Antibody substitutions against zebrafish laminin gamma-1

The target is laminin subunit gamma-1 (lamc1) from Danio rerio: RDDEGWKGKQRDDSSVPVQWSPSSGEISLISEDYFPIYFVAPDKFLHNQLLSYGQNLTLNFRIQRHDARLSAEDVVLEGSGLRVAVPLIAQGNSYPGEETQTFVFRLHDTTDYPWRPTIKHADFQKLLYNLTSIMIRGTYSAQSAGYLDNVSLVTARRGPGTPARWVEK

The starting antibody Fv has heavy (HC) and light (LC) chains, each numbered sequentially: VH: QVQLQESGPGLVKPSETLSLTCTVSGFSLTDYYVHWIRQPPGKGLEWIGYIYYSGSTNYNPSLKSRVTISKDTSKNQVSLKLSSVTAADTAVYYCARLDFYWGYFDYWGQGTTVTVSS VL: DIVMTQSPDSLAVSLGERATINCKSSQSVSDEVAWYQQKPGQPPKLLINDASDRESGVPDRFSGSGYGTDFTLTISSLQAEDVAVYYCQQYYSTPRTFGQGTKLEIK

Here is the predicted structure of the unmutated complex.
């Protein structure tokens, strides 16, 4: 079994098993109840992720049904005691469907669909400096499954060569 | 036309089991959940619970030890049993249809009054 | 359990005037609040979902707002048929819970 450490959680903090498909390489959450179940990211996506500030969180996602009803809290970040969230269609993303789509969320405090609540530039960086949770909502109705794959945090590009001090001396 | 109708005995003796049936029409129990909600005289609404498609149940923790909800999809019926009743269980009992995607109730039955009295 | 607290418990408003009913949750429920109207001797009727989305067939004078913990139902011009008890309900987390109700009367 290779869910890569992803966990499932409801809003009341109760645990739900994440399912893994060897044939598709996807992980999934299945709901019999309305209450959303979230994919919770493992440690490799957490802690100091400041290099992703101003860059993208990307994920591949599909749902079992056409008619997802989104919320204000479909993607949730927590860090340094701060919490922000966005709906899945934030920042120009399309509605999820039965075919896998790539969703892109810019990790920045000034975007067309800003993270809620609005926090200062420095606080968004502070959140990413000690990132403690990434939650991606997997279920969108009482008889729904969500399928997640290919989550990545894009990092700021590093320039080639040595530090300026090295070169100058 | 979506309809829900509660039925059952209106008078139940203390310590006995209250038993109610909700009969639905205009929709299928394979597509929508039906919940039980009650309202004591002159008081507010209390959610009781429902049964999932799988046969698992979700009950209000305050009532969980005494509640059994079951369904018969072929008869379009959802049933409620509440054991060991007391005067505190006197209420109007409603069944209500859960919206397909969300946690609110778009259609309600007329309600049936249950009085717990010797 | 998430507690939904309504205010006021009762309210008297003159015909044609604005009525405002508040609902406060014990923790954030984002926008996942519904409002119901219950007229005497009748079951509750759904008015508003997702804090602000009016159900089909509900008159335009009913409106809802709020996010997080503070929610408001507004009737912009009270009509005689609006005499009822109004309930808010959260569906953010189990168990679903209702406010205690607000009784609206004609002054």
């Amino acid at each position: 079994r290779d869910d890569e450490g992803w966990k499932g959680k409801q809003r009341d903090d109760s645990s739900v098993p994440v399912q893994w498909s060897p044939s598709s390489g996807e992980i999934s959450l299945i709901s019999e109840d309305y209450f959303p179940i979230y994919f919770v990211a493992p440690d490799k996506f957490l802690h100091n992720q400041l290099l992703s500030y101003g860059q993208n969180l990307t994920l591949n996602f599909r749902i079992q049904r056409h008619d997802a009803r989104l919320s204000a809290e479909d993607v949730v970040l927590e860090g340094s005691g701060l919490r922000v969230a966005v709906p899945l269609i934030a920042q120009g993303n399309s509605y999820p469907g039965e075919e896998t789509q790539t969703f892109v969320f810019r990790l920045h405090d000034t975007t067309d669909y800003p993270w809620r609540p609005t926090i200062k530039h420095a606080d968004f960086q502070k959140l990413l400096y000690n990132l403690t949770s990434i939650m991606i909502r997997g279920t969108y109705s009482a008889q729904s499954a969500g399928y997640l794959d290919n989550v990545s945090l894009v990092t700021a590009r590093r320039g080639p060569g040595t530090p300026a001090r090295w070169v100058e001396k | 036309q979506v309809q829900l109708q509660e039925s059952g005995p209106g008078l139940v003796k203390p310590s006995e089991t209250l038993s109610l049936t909700c009969t639905v029409s205009g929709f299928s129990l394979t597509d929508y959940y039906v919940h039980w909600i009650r309202q004591p005289p002159g008081k507010g609404l209390e959610w009781i619970g429902y049964i999932y498609y799988s046969g698992s149940t979700n009950y209000n923790p305050s009532l969980k030890s005494r509640v059994t909800i079951s369904k018969d999809t072929s008869k379009n019926q959802v049933s409620l049993k509440l054991s060991s009743v007391t005067a505190a269980d006197t209420a109007v009992y409603y069944c209500a249809r859960l919206d397909f995607y969300w946690g609110y109730f778009d259609y309600w039955g007329q309600g049936t009054t249950v009085t717990v009295s010797s | 359990d998430i507690v939904m607290t309504q205010s006021p418990d009762s309210l008297a408003v003159s015909l044609g005037e604005r009525a405002t009913i508040n609902c406060k949750s014990s923790q954030s429920v984002s926008d996942e609040v519904a409002w119901y109207q219950q007229k005497p001797g009748q079951p509750p009727k759904l008015l508003i979902n997702d804090a602000s989305d009016r159900e089909s067939g509900v008159p335009d004078r009913f409106s809802g707002s709020g996010y997080g913990t503070d929610f408001t139902l507004t009737i912009s011009s009270l009509q005689a048929e609006d005499v009822a008890v109004y309930y808010c309900q959260q569906y953010y987390s189990t168990p679903r819970t209702f406010g205690q109700g607000t009784k609206l009367e004609i002054k």

Every structure and binding effect described here is predicted by computation, not measured.

Round 1 makes HC Ser56Lys in CDR-H2 and LC Arg96Leu in CDR-L3. The starting antibody has no reliable pose, so the old residues have no assignable contacts. What does adding one positive charge and removing another do?

Prediction: The variant ranks just as poorly as the start, which remains the parent sequence. There is still no dependable pose to interpret.

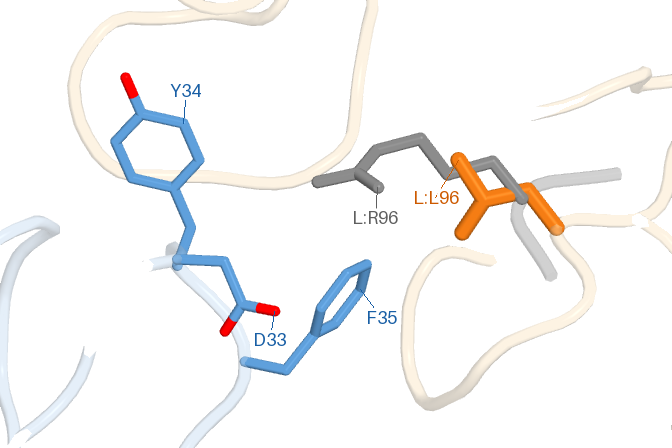
LC Arg96Leu is shown with target Asp33, Tyr34 and Phe35, with the old side chain gray, the new one orange and target residues blue. Dashes in these pictures mark polar contacts in a single prediction; the text goes by what most predictions agree on, which may be fewer bonds.

Round 2 makes LC Ser30Arg in CDR-L1 and LC Asp50Gln in CDR-L2, neither with known partners. How does a more positive light chain fare?

Prediction: It ranks equally poorly and its placement stays uncertain, so neither substitution is kept.

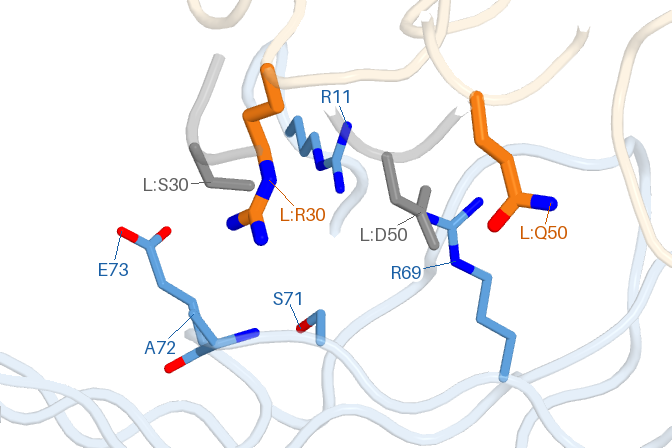
LC Ser30Arg and Asp50Gln appear with target Arg11, Arg69, Ser71, Ala72 and Glu73.

Round 3 combines HC Tyr33Val in CDR-H1, LC Glu32His in CDR-L1, LC Asn49Asp in the framework and LC Tyr92Trp in CDR-L3, again without known partners. What follows from changing both bulk and charge?

Prediction: The poor ranking is unchanged, and no trustworthy pose emerges. The parent sequence stays.

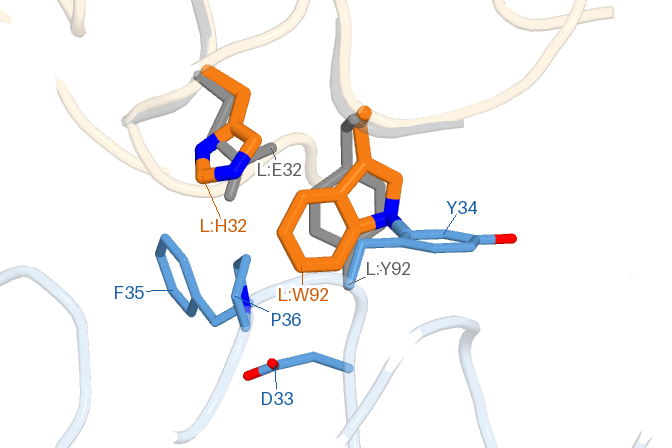
LC Tyr92Trp and Glu32His appear with target Asp33, Tyr34, Phe35 and Pro36, the old binder overlaid on the new pose.

Round 4 combines HC Asn58Tyr in CDR-H2 with LC Ser93Thr, Thr94Arg and Arg96Leu in CDR-L3, also without known partners. What follows from moving this loop's arginine?

Prediction: The design ranks far better and becomes the parent sequence, now with a defined pose. LC Arg94 forms a salt bridge with target Asp33, hydrogen-bonds to target Gln10 and lies against target Phe35. LC Leu96 also meets that ring, LC Thr93 rests against target Arg11 and Asp12, and HC Tyr58 has no lasting contact.

Arginine plausibly suits this site because it offers a charge to the acid and a long side chain to the neighboring ring. No substitution is isolated, however, and LC Arg96Leu was not sufficient in round 1.

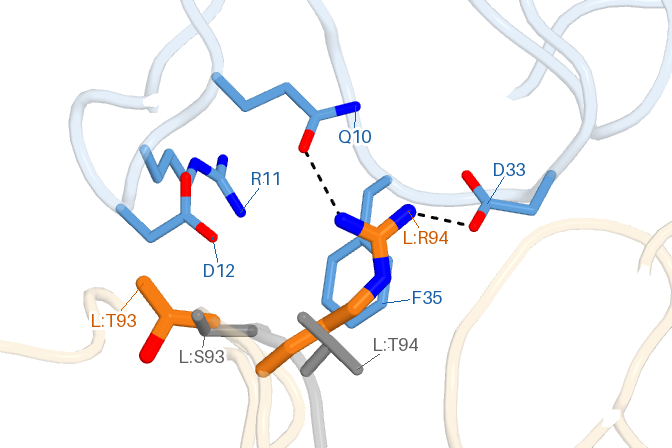
LC Thr94Arg and Ser93Thr appear with target Gln10, Arg11, Asp12, Asp33 and Phe35.

Round 5 makes HC Tyr50Arg in CDR-H2 and HC Phe100Ser and Tyr104Asp in CDR-H3. HC Tyr50 lies against target Asp33 and hydrogen-bonds to it, HC Phe100 grazes target Ala142, and HC Tyr104 hydrogen-bonds to target Arg69. How do polar and charged replacements compare?

Prediction: They rank far worse and are dropped. HC Arg50 makes a salt bridge with target Asp33, but HC Ser100 and Asp104 find no steady partners, and HC Asp99 loses its salt bridge to target Arg69. Aspartate may be too short to replace tyrosine here despite its complementary charge, though any of the substitutions could contribute.

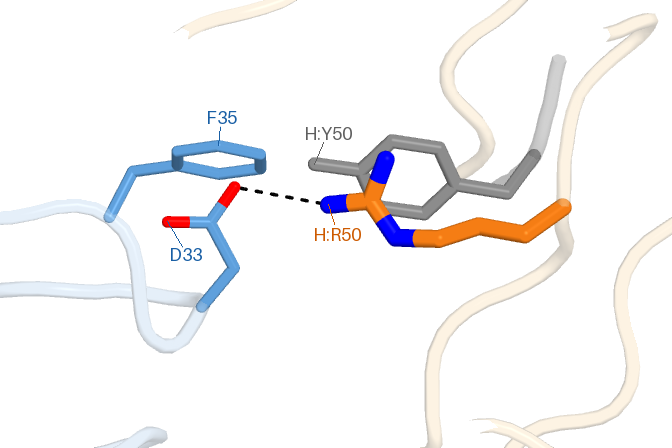
HC Tyr50Arg appears with target Asp33 and Phe35.

Round 6 makes HC Tyr33Trp in CDR-H1. The tyrosine hydrogen-bonds to the backbone of target Glu32 and leans on target Asp33. What does a larger ring do?

Prediction: It ranks about the same, and tyrosine stays. Tryptophan keeps the contact with target Asp33 but lacks the hydrogen bond. Elsewhere, HC Phe100 gains contacts with target Arg65 and Ala142 while HC Asp99 loses its salt bridge, so gains and losses may cancel.

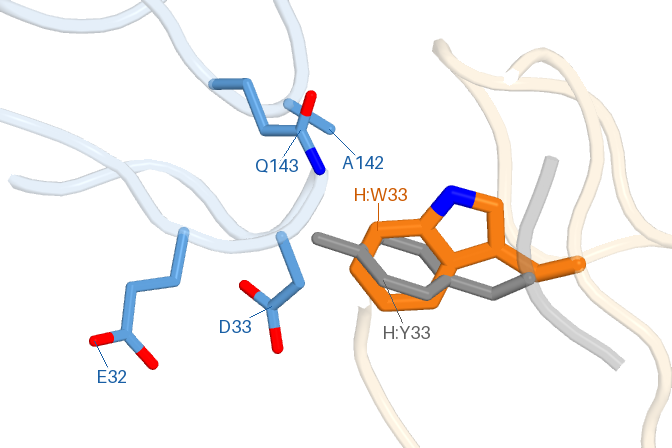
HC Tyr33Trp appears with target Glu32, Asp33, Ala142 and Gln143.

Round 7 makes LC Leu96His in CDR-L3, where leucine sits against target Phe35. How does a polar ring compare?

Prediction: Histidine ranks slightly better and enters the parent sequence. It still meets target Phe35, and it both touches and hydrogen-bonds to target Tyr34, which HC Tyr33 and Tyr50 now contact too. A compact ring that can hydrogen-bond probably suits this partly polar aromatic patch.

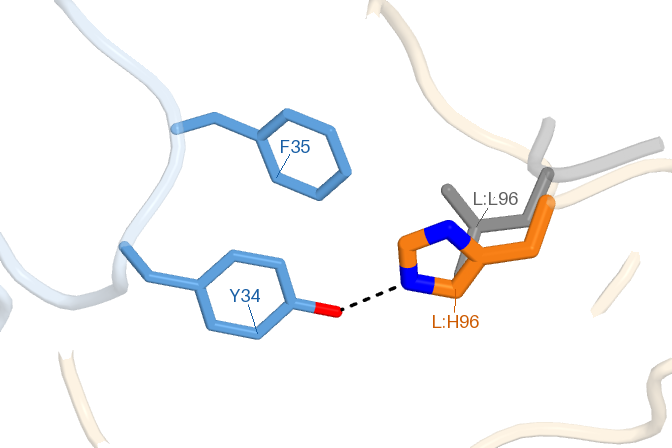
LC Leu96His appears with target Tyr34 and Phe35.

Round 8 makes HC Tyr53His in CDR-H2, LC Asp53Thr in CDR-L2 and LC Thr93Lys in CDR-L3. HC Tyr53 contacts target Gln143, LC Asp53 has no steady partner, and LC Thr93 contacts target Arg11 and Asp12. Where does this combination land?

Prediction: It ranks better, and all three carry forward. LC Lys93 lies along target Arg11, while the other two lack stable contacts. Elsewhere, HC Trp102 reaches target Arg137 and LC Asn49 hydrogen-bonds to target Arg69, although HC Phe100 leaves target Ala142. The substituted residues' own contacts do not explain the gain, which may be indirect.

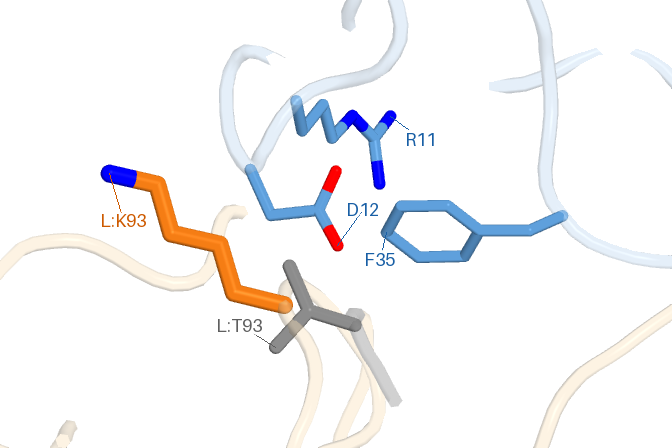
LC Thr93Lys appears with target Arg11, Asp12 and Phe35.

Round 9 makes HC Asp31Glu in CDR-H1, where aspartate just brushes target Gln143. What does lengthening the acid do?

Prediction: The ranking hardly moves, and the parent sequence is retained. Glutamate makes the same faint contact, suggesting a peripheral position that accepts either acid.

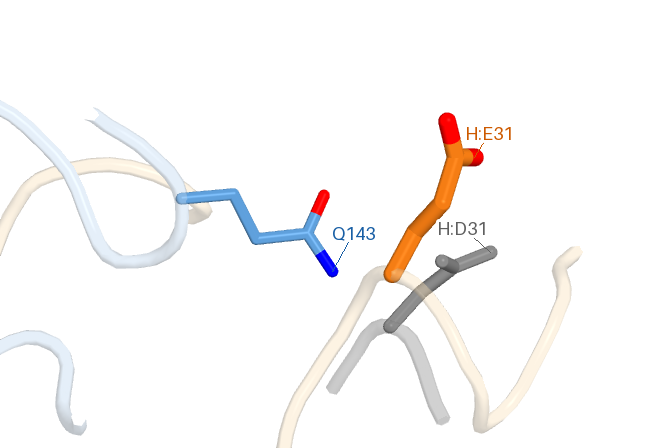
HC Asp31Glu appears with target Gln143.

Round 10 makes HC Phe100Pro in CDR-H3, where phenylalanine now rests on target Gln143. How does a smaller residue that restricts the backbone fare?

Prediction: It ranks about level and is not adopted. Proline only skims target Tyr34 and Ala142. HC Tyr52 gains a hydrogen bond to target Asp33 as some other contacts lapse, and the phenyl ring seems dispensable.

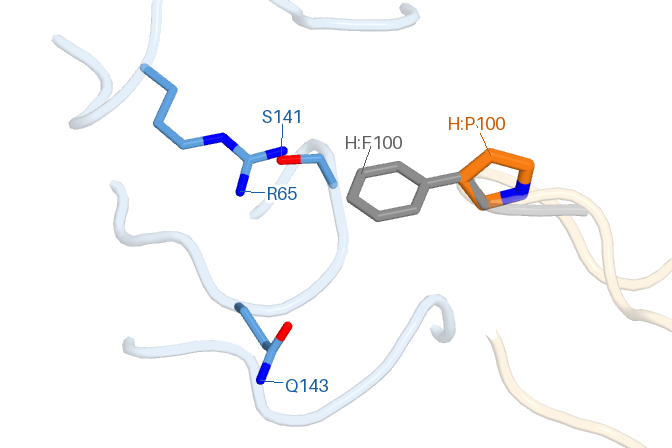
HC Phe100Pro appears with target Arg65, Ser141 and Gln143.

Round 11 joins HC Asp31Glu and Phe100Pro, both at residues touching target Gln143, with HC Asp99Tyr in CDR-H3. HC Asp99 forms a salt bridge with target Arg69. What do the three do together?

Prediction: Ranking slightly better, this becomes the parent sequence. HC Tyr99 only grazes target Arg69, HC Glu31 and Pro100 have no steady contacts, and HC Tyr101 gains one with target Ala142. Because the other two substitutions were neutral alone, HC Asp99Tyr may make the difference, at least in their company. The contacts give no clear reason.

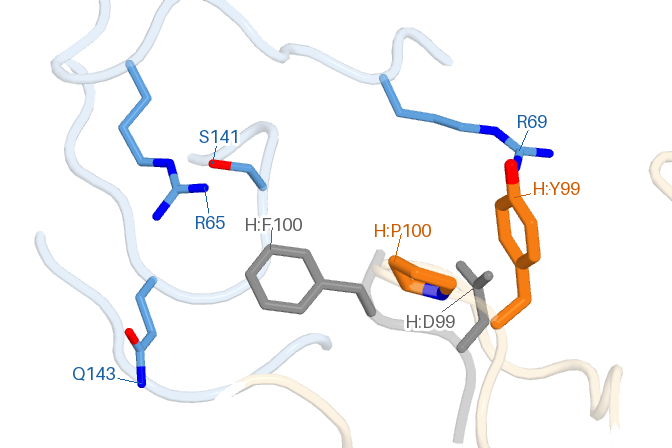
HC Phe100Pro and Asp99Tyr appear with target Arg65, Arg69, Ser141 and Gln143.

Round 12 makes HC Tyr58Asn in CDR-H2 and LC Ser52Asp in CDR-L2. The tyrosine lightly touches target Asp12, and the serine has no regular partner. What happens at these outlying positions?

Prediction: The pair ranks slightly worse and is set aside. Neither new residue holds a target contact. Losing the ring or adding negative charge could carry a small cost, but the two cannot be separated.

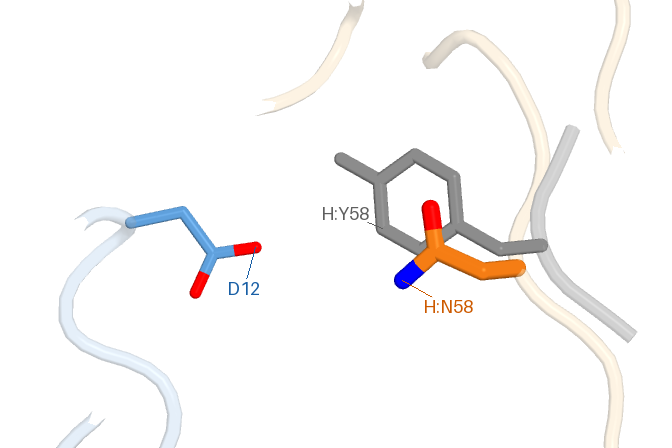
HC Tyr58Asn appears with target Asp12.

Round 13 makes HC Tyr33Trp, Tyr58Asn and Pro100Glu, one in each heavy-chain CDR. HC Tyr33 contacts target Glu32, Asp33 and Tyr34, HC Tyr58 brushes target Asp12, and HC Pro100 has no steady partner. How does this set compare?

Prediction: It ranks much like the parent sequence, which stays. HC Trp33 lacks the hydrogen bond to target Glu32 but covers target Asp33, Tyr34 and Ala142, while the other new residues make no lasting contact. LC Arg94 loses a salt bridge to target Asp12, a loss the broader ring may offset.

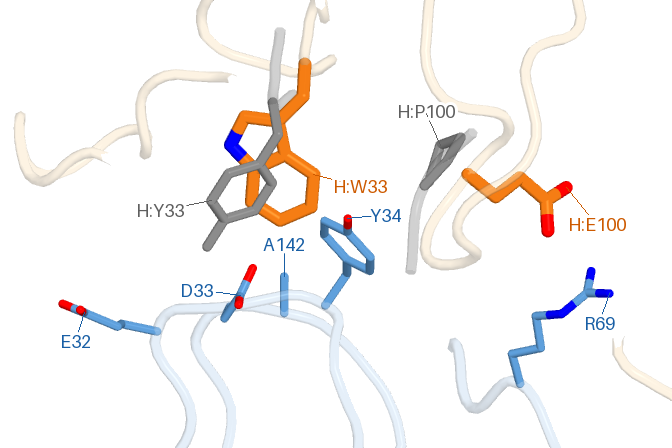
HC Tyr33Trp and Pro100Glu appear with target Glu32, Asp33, Tyr34, Arg69 and Ala142.

Round 14 combines HC Tyr58Asn and Pro100Glu with LC Thr53Asp in CDR-L2. Of the old residues, only HC Tyr58 has even a light contact, with target Asp12. What is the effect?

Prediction: The variant ranks worse and is discarded. None of the new residues steadily engages the target, and LC Arg94 again loses its bridge to target Asp12. Aspartate at LC 53 may be unfavorable, which would fit round 8, but it is never tested alone.

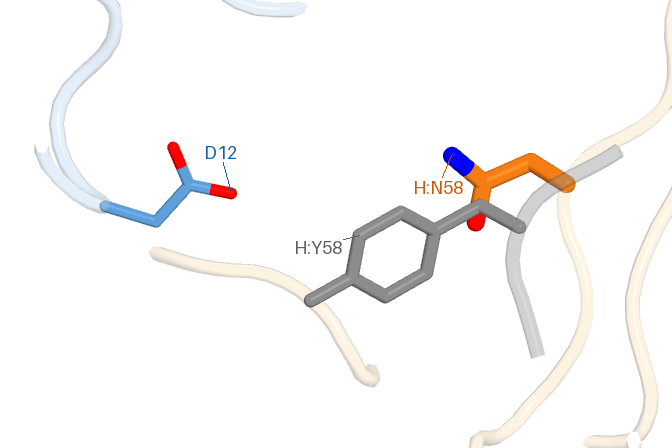
HC Tyr58Asn is drawn beside target Asp12.

Round 15 combines HC Tyr58Asn with HC Tyr99Gly and Pro100Tyr in CDR-H3. The old tyrosines skim target Asp12 and Arg69, respectively, and the proline has no stable contact. How does a more flexible loop fare?

Prediction: It ranks worse, leaving the parent sequence in place. Of the new residues only HC Tyr100 reaches the target, faintly at Asp67, and HC Tyr101 loses target Ala142. Adding glycine while removing proline may leave the loop less well positioned, though HC Tyr58Asn could share the cost.

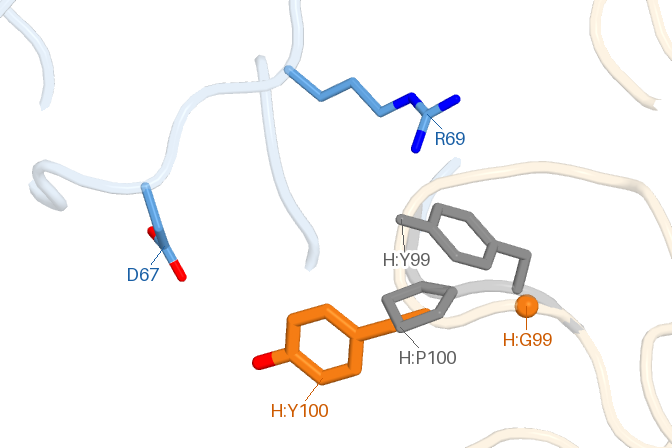
HC Pro100Tyr and Tyr99Gly appear with target Asp67 and Arg69.

The best design overall comes from round 11 and ranks far better than the start, with moderate confidence in its predicted interface: VH: QVQLQESGPGLVKPSETLSLTCTVSGFSLTEYYVHWIRQPPGKGLEWIGYIYHSGSTYYNPSLKSRVTISKDTSKNQVSLKLSSVTAADTAVYYCARLYPYWGYFDYWGQGTTVTVSS VL: DIVMTQSPDSLAVSLGERATINCKSSQSVSDEVAWYQQKPGQPPKLLINDASTRESGVPDRFSGSGYGTDFTLTISSLQAEDVAVYYCQQYYKRPHTFGQGTKLEIK

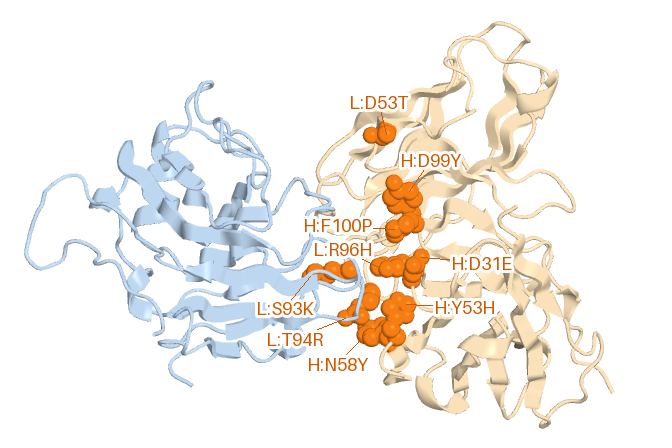
The final complex shows the target in pale blue, the binder in pale orange and side chains that differ from the start as orange spheres.

The predictions favor a binder that surrounds target Asp33, Tyr34 and Phe35. That means arginine at LC 94 to bridge target Asp12 and Asp33, a hydrogen-bonding histidine at LC 96, and aromatic residues at HC 33, 50 and 52, with tyrosine or tryptophan acceptable at HC 33. Around target Arg69, they favor the large rings of HC Trp102 and Tyr104 alongside the acid of LC Asp50. Target Arg11 is held by LC Glu32, Tyr92 and Lys93, and LC Tyr92 also hydrogen-bonds to target Glu73 and Arg83. Most of these preferences rest on modelled contacts or grouped substitutions.

HC 31 and 100 tolerate the single substitutions tried. The combinations to avoid are those that strip the tyrosines from HC 50 and 104, or that pair the loss of HC Tyr58 with extra acid in CDR-L2 or a looser CDR-H3.